Substitutions in a minibinder designed against HigA

The target was the killer suppression protein HigA from Streptomycetaceae, with the sequence: MDVWYADRKLRKICESEKDLRRTYGAPLAGKVGQRLRALEAAETLEDMRPPALGRCHELTGDREGCLSLHLNANWRLIFSPTEFAEDEQGGLDWSSVTSVTIEGIEDYH

The starting design was an 81-residue minibinder with the sequence: SKKKKKKIKRQIRIVRRSERRVNRNLMALEQASKKLSKLQKKGINKKKAKRLKKFIKRVTKFYKKQLKKLKKGRKKLEKLQ

In silico complex, binder last:
């Protein structure tokens, strides 16, 4: 899928392995890189649905409209579908999603 | 009234979510447009440039739909106030 970024600072960090390591440390940076590559390799968001790596799921509350990928016990990669269709139940049709926007890398302790 | 205040707060949240979605689309269109411009200047990968043009057209249509939803949401909020 095409991968875009919510802001320029986030894009700069995520597009540089050096800046990722500097910002998050080598282990977490490696996980972020792995998840970004998985999103890029996927044809649609449906390819990310469990049992695929990362426990990808939709968020609720203040983050409704976003999805989460597991990085480690505390950290998550937060992203959203750039454009999408609804399924028959009015929910997100994951197979309609061919592009995502990275929202942030967040500590959920 | 307490009931009217709850309706207003709910509608504010709806409008804020809609604003975030519209902004997300604009950021993606900006990034895609810059990428397309680079591909065209260098004259490389005409297939990728064509795919990116289709993407920009599709996301622009989606953005316009979300903008209409945002305008409708703002009018509803105005009527509640």
């Amino acid at each position: 899928m095409d991968v875009w970024y919510a802001d320029r600072k986030l894009r700069k960090i995520c597009e540089s392995e050096k800046d990722l390591r500097r910002t998050y440390g080598a282990p977490l940076a490696g996980k972020v890189g792995q998840r970004l590559r998985a999103l890029e390799a996927a044809e649609t968001l449906e390819d990310m649905r469990p049992p695929a790596l990362g426990r990808c799921h939709e968020l609720t509350g203040d983050r409704e409209g976003c999805l989460s990928l597991h990085l480690n016990a505390n950290w998550r990669l937060i992203f959203s579908p750039t454009e999408f269709a609804e399924d028959e139940q009015g929910g997100l049709d994951w197979s309609s999603v061919t592009s995502v926007t990275i929202e942030g890398i967040e500590d959920y302790h | 009234s307490k009931k009217k205040k709850k309706k207003i707060k709910r509608q504010i949240r709806i409008v804020r979510r809609s604003e975030r979605r519209v902004n997300r689309n604009l950021m993606a269109l900006e990034q895609a447009s810059k990428k397309l411009s680079k591909l065209q200047k260098k004259g490389i990968n005409k297939k990728k440039a064509k795919r990116l043009k289709k993407f920009i057209k599709r996301v622009t249509k989606f953005y316009k739909k979300q903008l209409k939803k945002l305008k409708k949401g703002r009018k509803k909020l105005e009527k509640l106030q």

All structures and binding outcomes described here were computed, not measured.

The first variant, G73Y in the binder's second helix, left predicted binding essentially unchanged. Neither the glycine nor the tyrosine kept contact with the target, so the added ring apparently had nothing to engage. The starting sequence remained the working design.

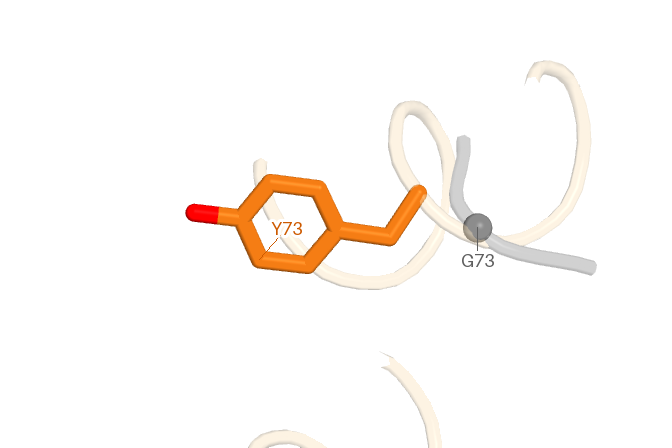
G73Y, with the old side chain in gray and the new in orange; target residues are blue in close-ups, but none is near enough to appear here. The close-ups each come from a single predicted structure, whose polar contacts are dashed; a bond that most other predictions lack is treated as absent in the text.

Combining R21Y, M27R and A32L in the first helix was predicted to destabilize the complex severely. Binder R21, M27 and A32 had rested against target F84, A6 and W4, respectively. The variant could not be placed reliably on the target, leaving its contacts and the responsible substitution unknown.

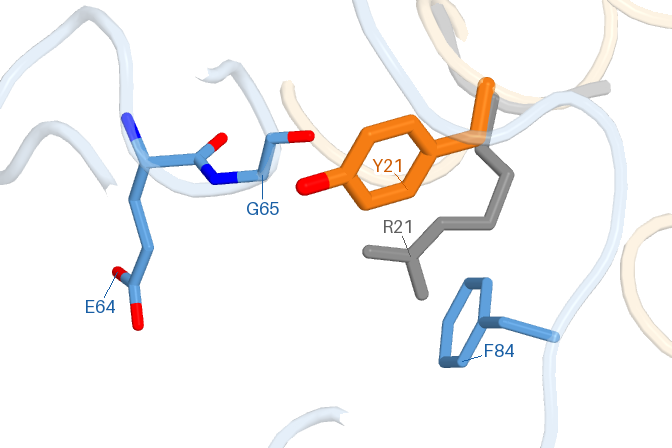
R21Y near target E64, G65 and F84, with the variant overlaid on the working design's pose.

With M27N, Q31F and F62T, predicted binding was also much weaker. Binder M27 had touched target A6, F62 had lain against target E83 and F84, and Q31 had contacted target W4 while hydrogen bonding to the backbone of Y5. Phenylalanine cannot make that bond, and asparagine and threonine offer less nonpolar surface than the residues they replaced. Any of these changes could have mattered, but no dependable bound structure emerged.

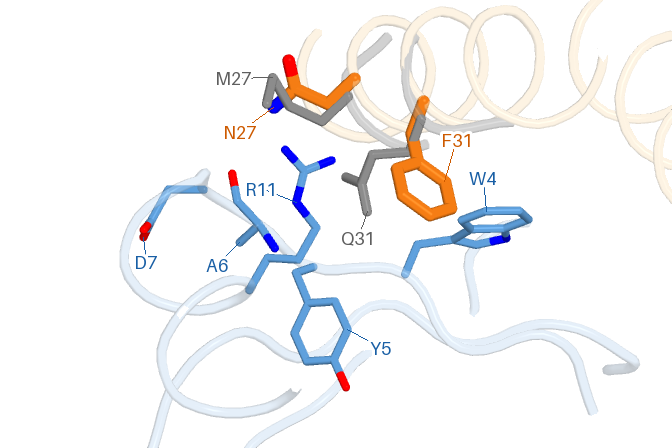
Q31F and M27N near target W4, Y5, A6 and R11, overlaid on the working design's pose.

The variant carrying R17H, M27R and A28W was expected to be a far weaker binder. Binder R17 had formed a salt bridge with target E64, which a mostly neutral histidine would replace poorly. M27 had met target A6, and A28 had sat against target W4, where a tryptophan may not have had room. These explanations remained tentative because the variant's placement was uncertain.

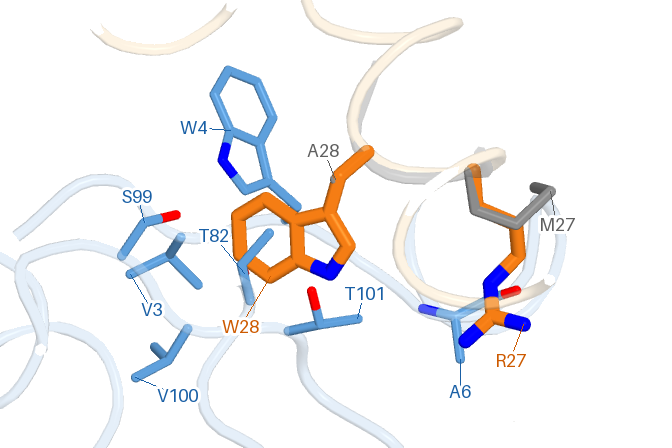
A28W and M27R near target W4, A6, T82 and T101, overlaid on the working design's pose.

V59K alone, in the second helix, was predicted to destabilize the complex greatly. The valine had contacted target T82 and E83. Although a lysine might have paired with E83, the variant had no well-defined binding mode, perhaps because a long, charged side chain fitted poorly in the space of a compact, nonpolar one.

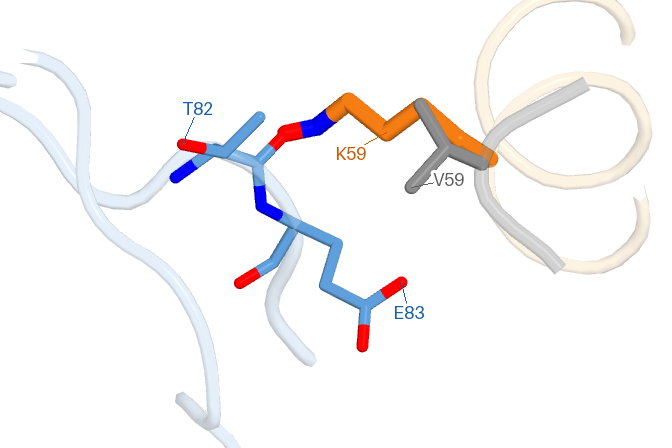
V59K with target T82 and E83.

F55Y, also in the second helix, made predicted binding much stronger. The phenylalanine had lain against target W4 and S99, and the tyrosine kept these contacts while adding hydrogen bonds to both residues. Its hydroxyl probably satisfied polar groups at the edge of a site already suited to an aromatic ring. Binder V59 lost its contact with target T82. This variant became the working design.

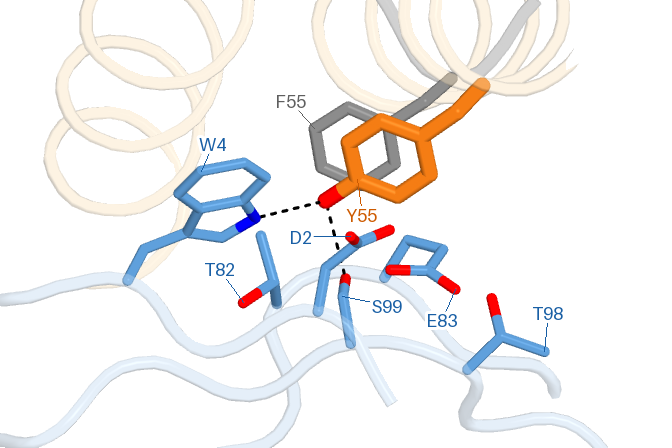
F55Y with target D2, W4, E83 and S99.

K35A and F62I, together with the reversion Y55F, gave weaker predicted binding. Binder position 35 lost contact with target W4, and I62 only grazed target E83, where F62 had covered E83 and F84. F55 touched target W4, E83 and S99 but lacked the tyrosine's hydrogen bonds. Elsewhere, binder R24 lost its salt bridge to target E103 and binder N25 its hydrogen bond to the T82 backbone, although binder R20, M27 and Q31 gained contacts. Given the previous variant, the missing hydroxyl probably contributed, and the working design kept Y55.

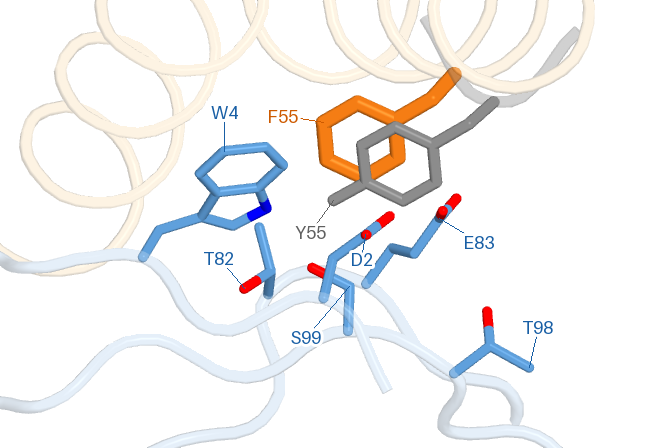
Y55F with target D2, W4, E83 and S99.

K7A, early in the first helix, had no appreciable effect on predicted binding. Neither side chain engaged the target. Binder K34 came close to the similarly charged target R11 without evident cost, and the substitution was not retained.

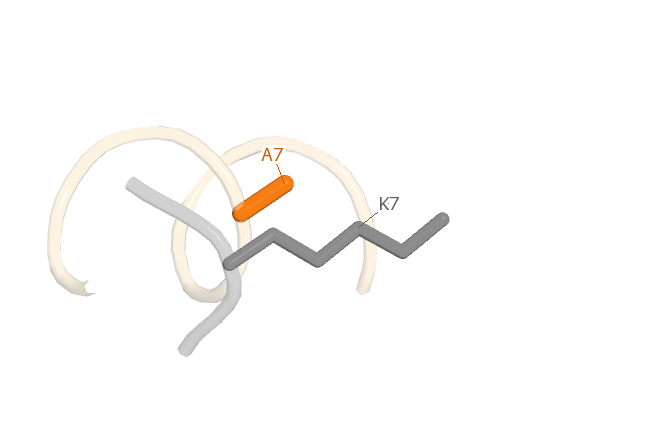
K7A, with no target residue near enough to be drawn.

The R13N variant was expected to bind about as well as the working design and was likewise set aside. Neither arginine nor asparagine at this first-helix position made a lasting contact with the target.

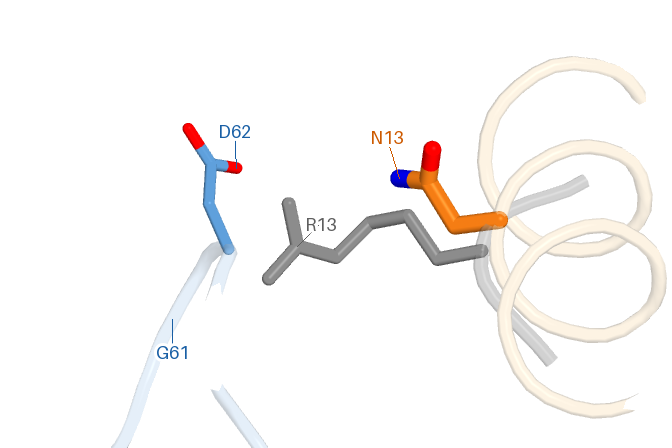
R13N with target G61 and D62.

Predicted binding became far weaker with Q31Y, and no reliable arrangement of the complex was obtained. The binder's glutamine had both touched target W4 and hydrogen bonded to the backbone of Y5. Because this substitution was made alone, it suggested that the site suited a slender, flexible amide much better than a rigid ring, whose hydroxyl would lie in a different place.

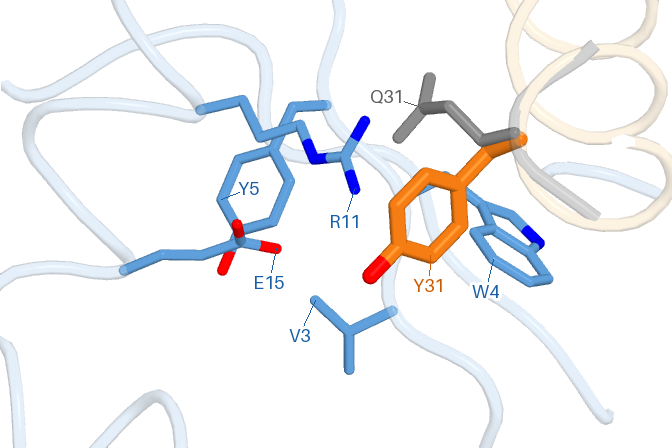
Q31Y near target W4, Y5, R11 and E15, overlaid on the working design's pose.

Together, R20W, M27Y and R51V were predicted to destabilize the complex severely. Binder R20 had only brushed target D62 and E64, and M27 had been in similarly light contact with target Y5 and A6, whereas R51 in the second helix had formed a salt bridge with target D2. The variant added bulky rings and removed positive charge near acidic residues, but its position was too uncertain to show which mattered.

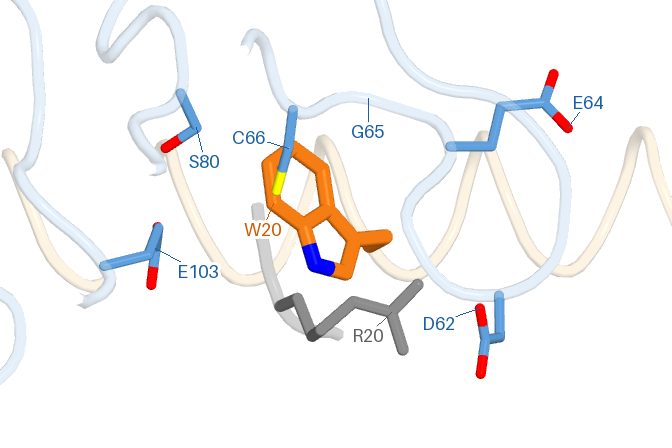
R20W with target D62, E64, C66 and E103.

The combination of R21I, A32S and R51K left predicted binding about the same and was not carried forward. Binder I21 still met target F84, and the small S32 still fitted against target W4. K51 did not maintain the salt bridge to target D2, while binder R24 gained a contact with target T82. That salt bridge therefore appeared dispensable, unless the other changes compensated for it.

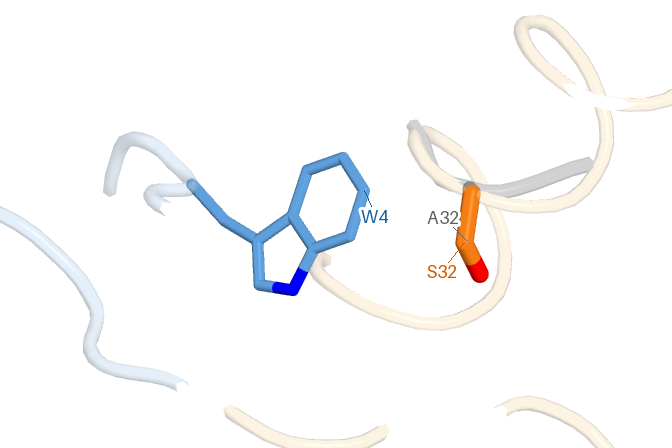
A32S with target W4.

A much weaker binder was expected from R17Y, R20Y and R51K. Binder R17 had paired with target E64, R20 had lain at the edge of target D62 and E64, and R51 had paired with target D2. The new contacts could not be established. Since R51K had been tolerated in the preceding combination, replacing the arginines beside the acidic loop with neutral rings was the likelier cause.

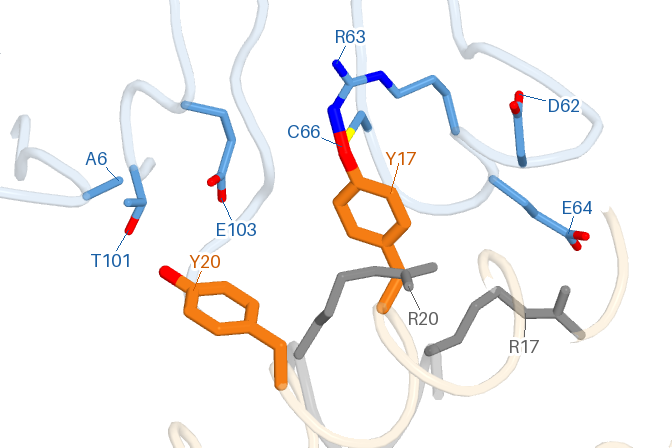
R17Y and R20Y with target D62, E64, C66 and E103.

R24G, L29I and K34E, all in the first helix, were predicted to stabilize the complex greatly. Binder K34 had made no persistent contact in the working design, whereas E34 formed a salt bridge with target R11. G24 only skimmed target T82 and T101, giving up the arginine's close contacts with S80 and T101, its hydrogen bond to S80 and its salt bridge to E103. Position 29 stayed out of contact, and binder V59 no longer touched target E83.

Meanwhile, binder R17 gained contact with target G65, and binder R20 reached target C66 and hydrogen bonded to the E64 backbone. Removing the long R24 side chain may have let the helix settle against this loop, and the charge reversal plausibly suited R11, but no substitution was tested separately. All three entered the working design.

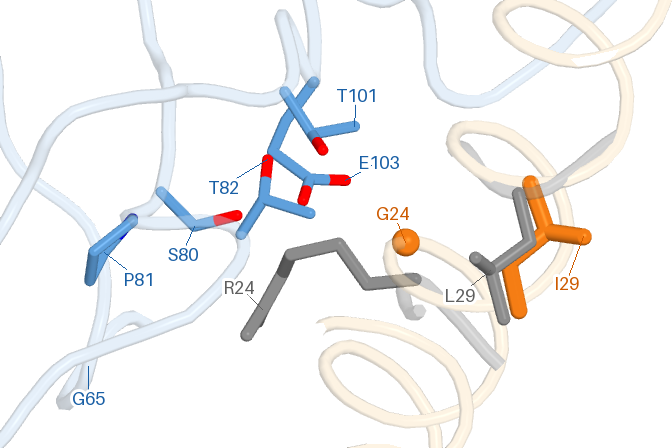
R24G and L29I with target S80, T82, T101 and E103.

On this background, R21Y made little difference to predicted binding and was not kept. The tyrosine preserved the arginine's contact with target F84, added one with P81 and hydrogen bonded to the G65 backbone. The contacts did not explain why these additions brought no benefit.

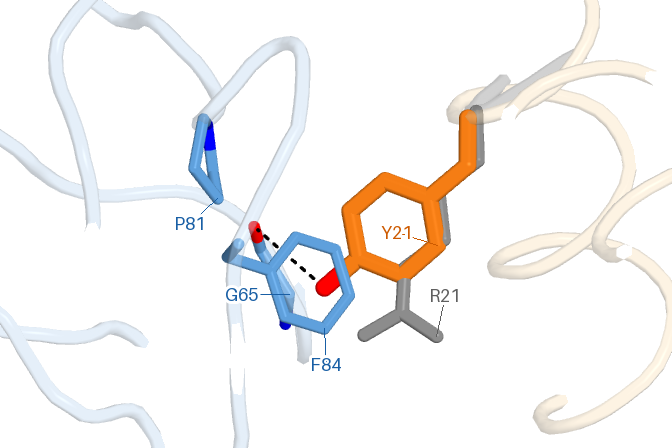
R21Y with target G65, P81 and F84.

Predicted binding was much weaker with M27Y, Q31E and R51E. Binder Y27 exchanged the methionine's contact with target A6 for contacts with W4 and Y5 and a hydrogen bond to R11. Binder E31 stayed against target W4 and formed salt bridges with R8 and R11, but lacked the bond to the Y5 backbone. Binder E34 lost its bridge to R11, and E51 did not engage target D2, whose charge it now shared. The new interactions may have displaced better ones, although the individual effects could not be separated.

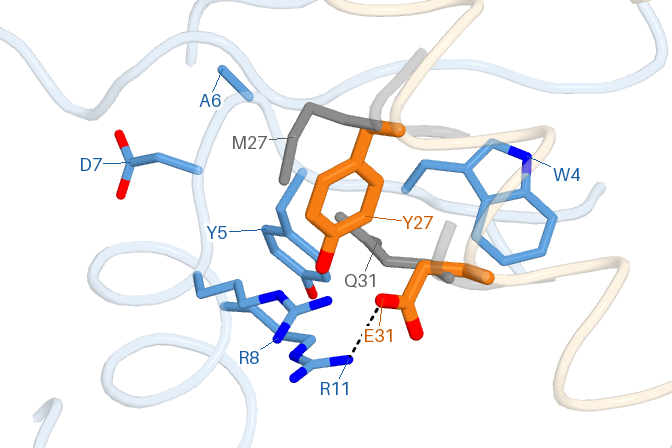
M27Y and Q31E with target W4, Y5, A6, R8 and R11.

Introducing R21M, A32L and R51G was predicted to destabilize the complex greatly. Binder M21 and L32 retained contact with target F84 and W4, respectively, while G51 lost the salt bridge to target D2. Binder Y55 now touched and hydrogen bonded to D2 but lost its bonds to W4 and S99, and binder Q31 lost its bond to the Y5 backbone. The larger leucine may have disturbed the fit around W4, or the glycine may have loosened the second helix.

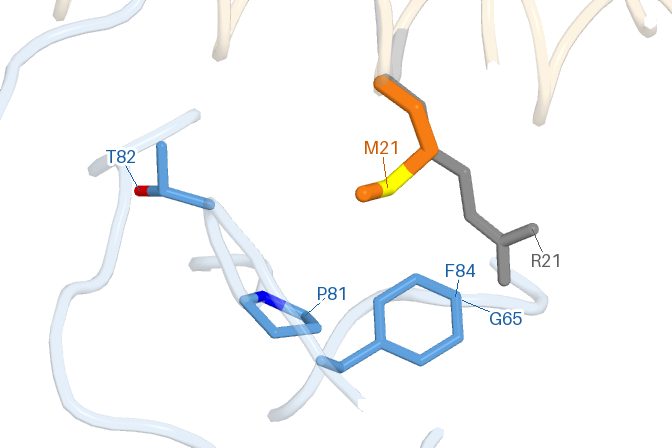
R21M with target G65, P81, T82 and F84.

R13N, tried again on the updated working design, once more left predicted binding about level. This time binder R13 had touched target G61 and formed a salt bridge with D62, whereas the asparagine simply rested against D62. That peripheral charge pair apparently contributed little. The working design kept R13.

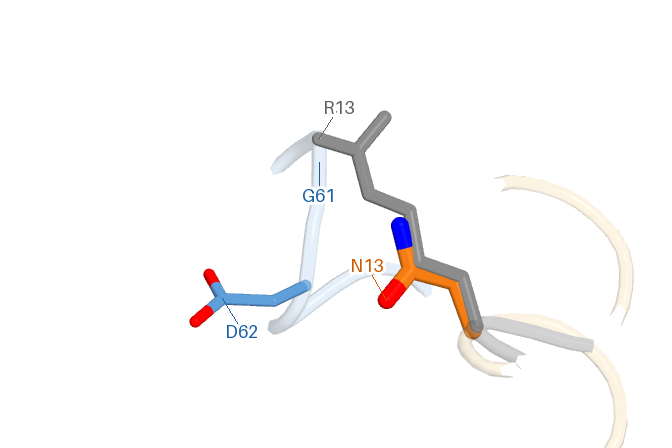
R13N with target G61 and D62.

The F62L variant was expected to be neither a stronger nor a weaker binder and was not adopted. The leucine kept contact with target E83 but not F84. Binder R20 and R58 lost close contacts with target E103 and E83, respectively, and binder N25 lost its hydrogen bond to the T82 backbone, suggesting that this region tolerated some loosening.

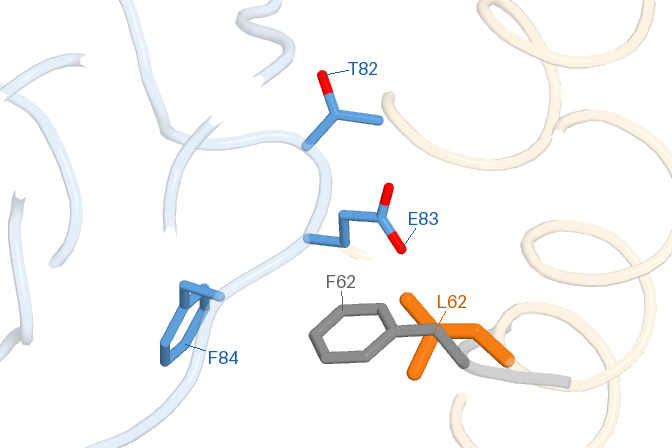
F62L with target T82, E83 and F84.

The best design overall carried R24G, L29I, K34E and F55Y, had a confidently modelled interface and was predicted to bind far more strongly than the starting design. Its sequence was: SKKKKKKIKRQIRIVRRSERRVNGNLMAIEQASEKLSKLQKKGINKKKAKRLKKYIKRVTKFYKKQLKKLKKGRKKLEKLQ

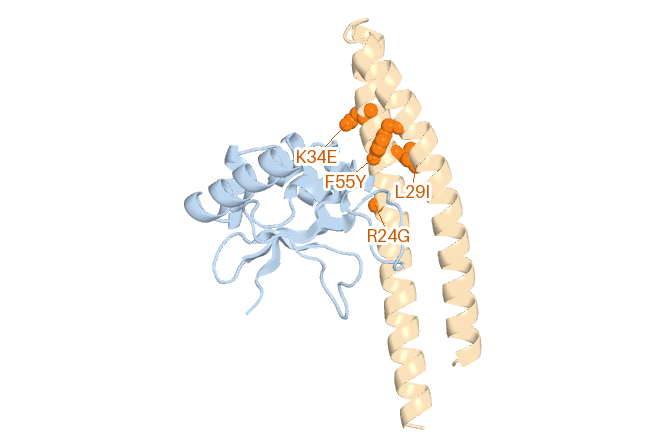
The whole final complex, with the target in pale blue, the binder in pale orange and the side chains that differ from the start as orange spheres.

Overall, the predictions favored a binder that surrounded target W4 with closely fitting side chains and hydrogen bonds. The clearest preferences were tyrosine at binder position 55, bonding to target W4 and S99, and glutamine at 31, bonding to the Y5 backbone. Small residues at 28 and 32 also appeared to suit W4, although that evidence came from combined substitutions. Around this center, the favored design matched the target's charges, with binder R17 and R20 along the loop containing E64, R51 and R58 opposite D2 and E83, and E30 and E34 opposite R8 and R11. E34 was favored as part of a set with G24 and I29.

Binder positions 7, 13, 21 and 73 tolerated change, as did 62 when given leucine. The predictions disfavored an aromatic ring at 31 and lysine at 59. Less directly, they argued against bulky residues at 28 and 32, rings in place of the arginines at 17 and 20, and replacement of M27, which was never tested alone.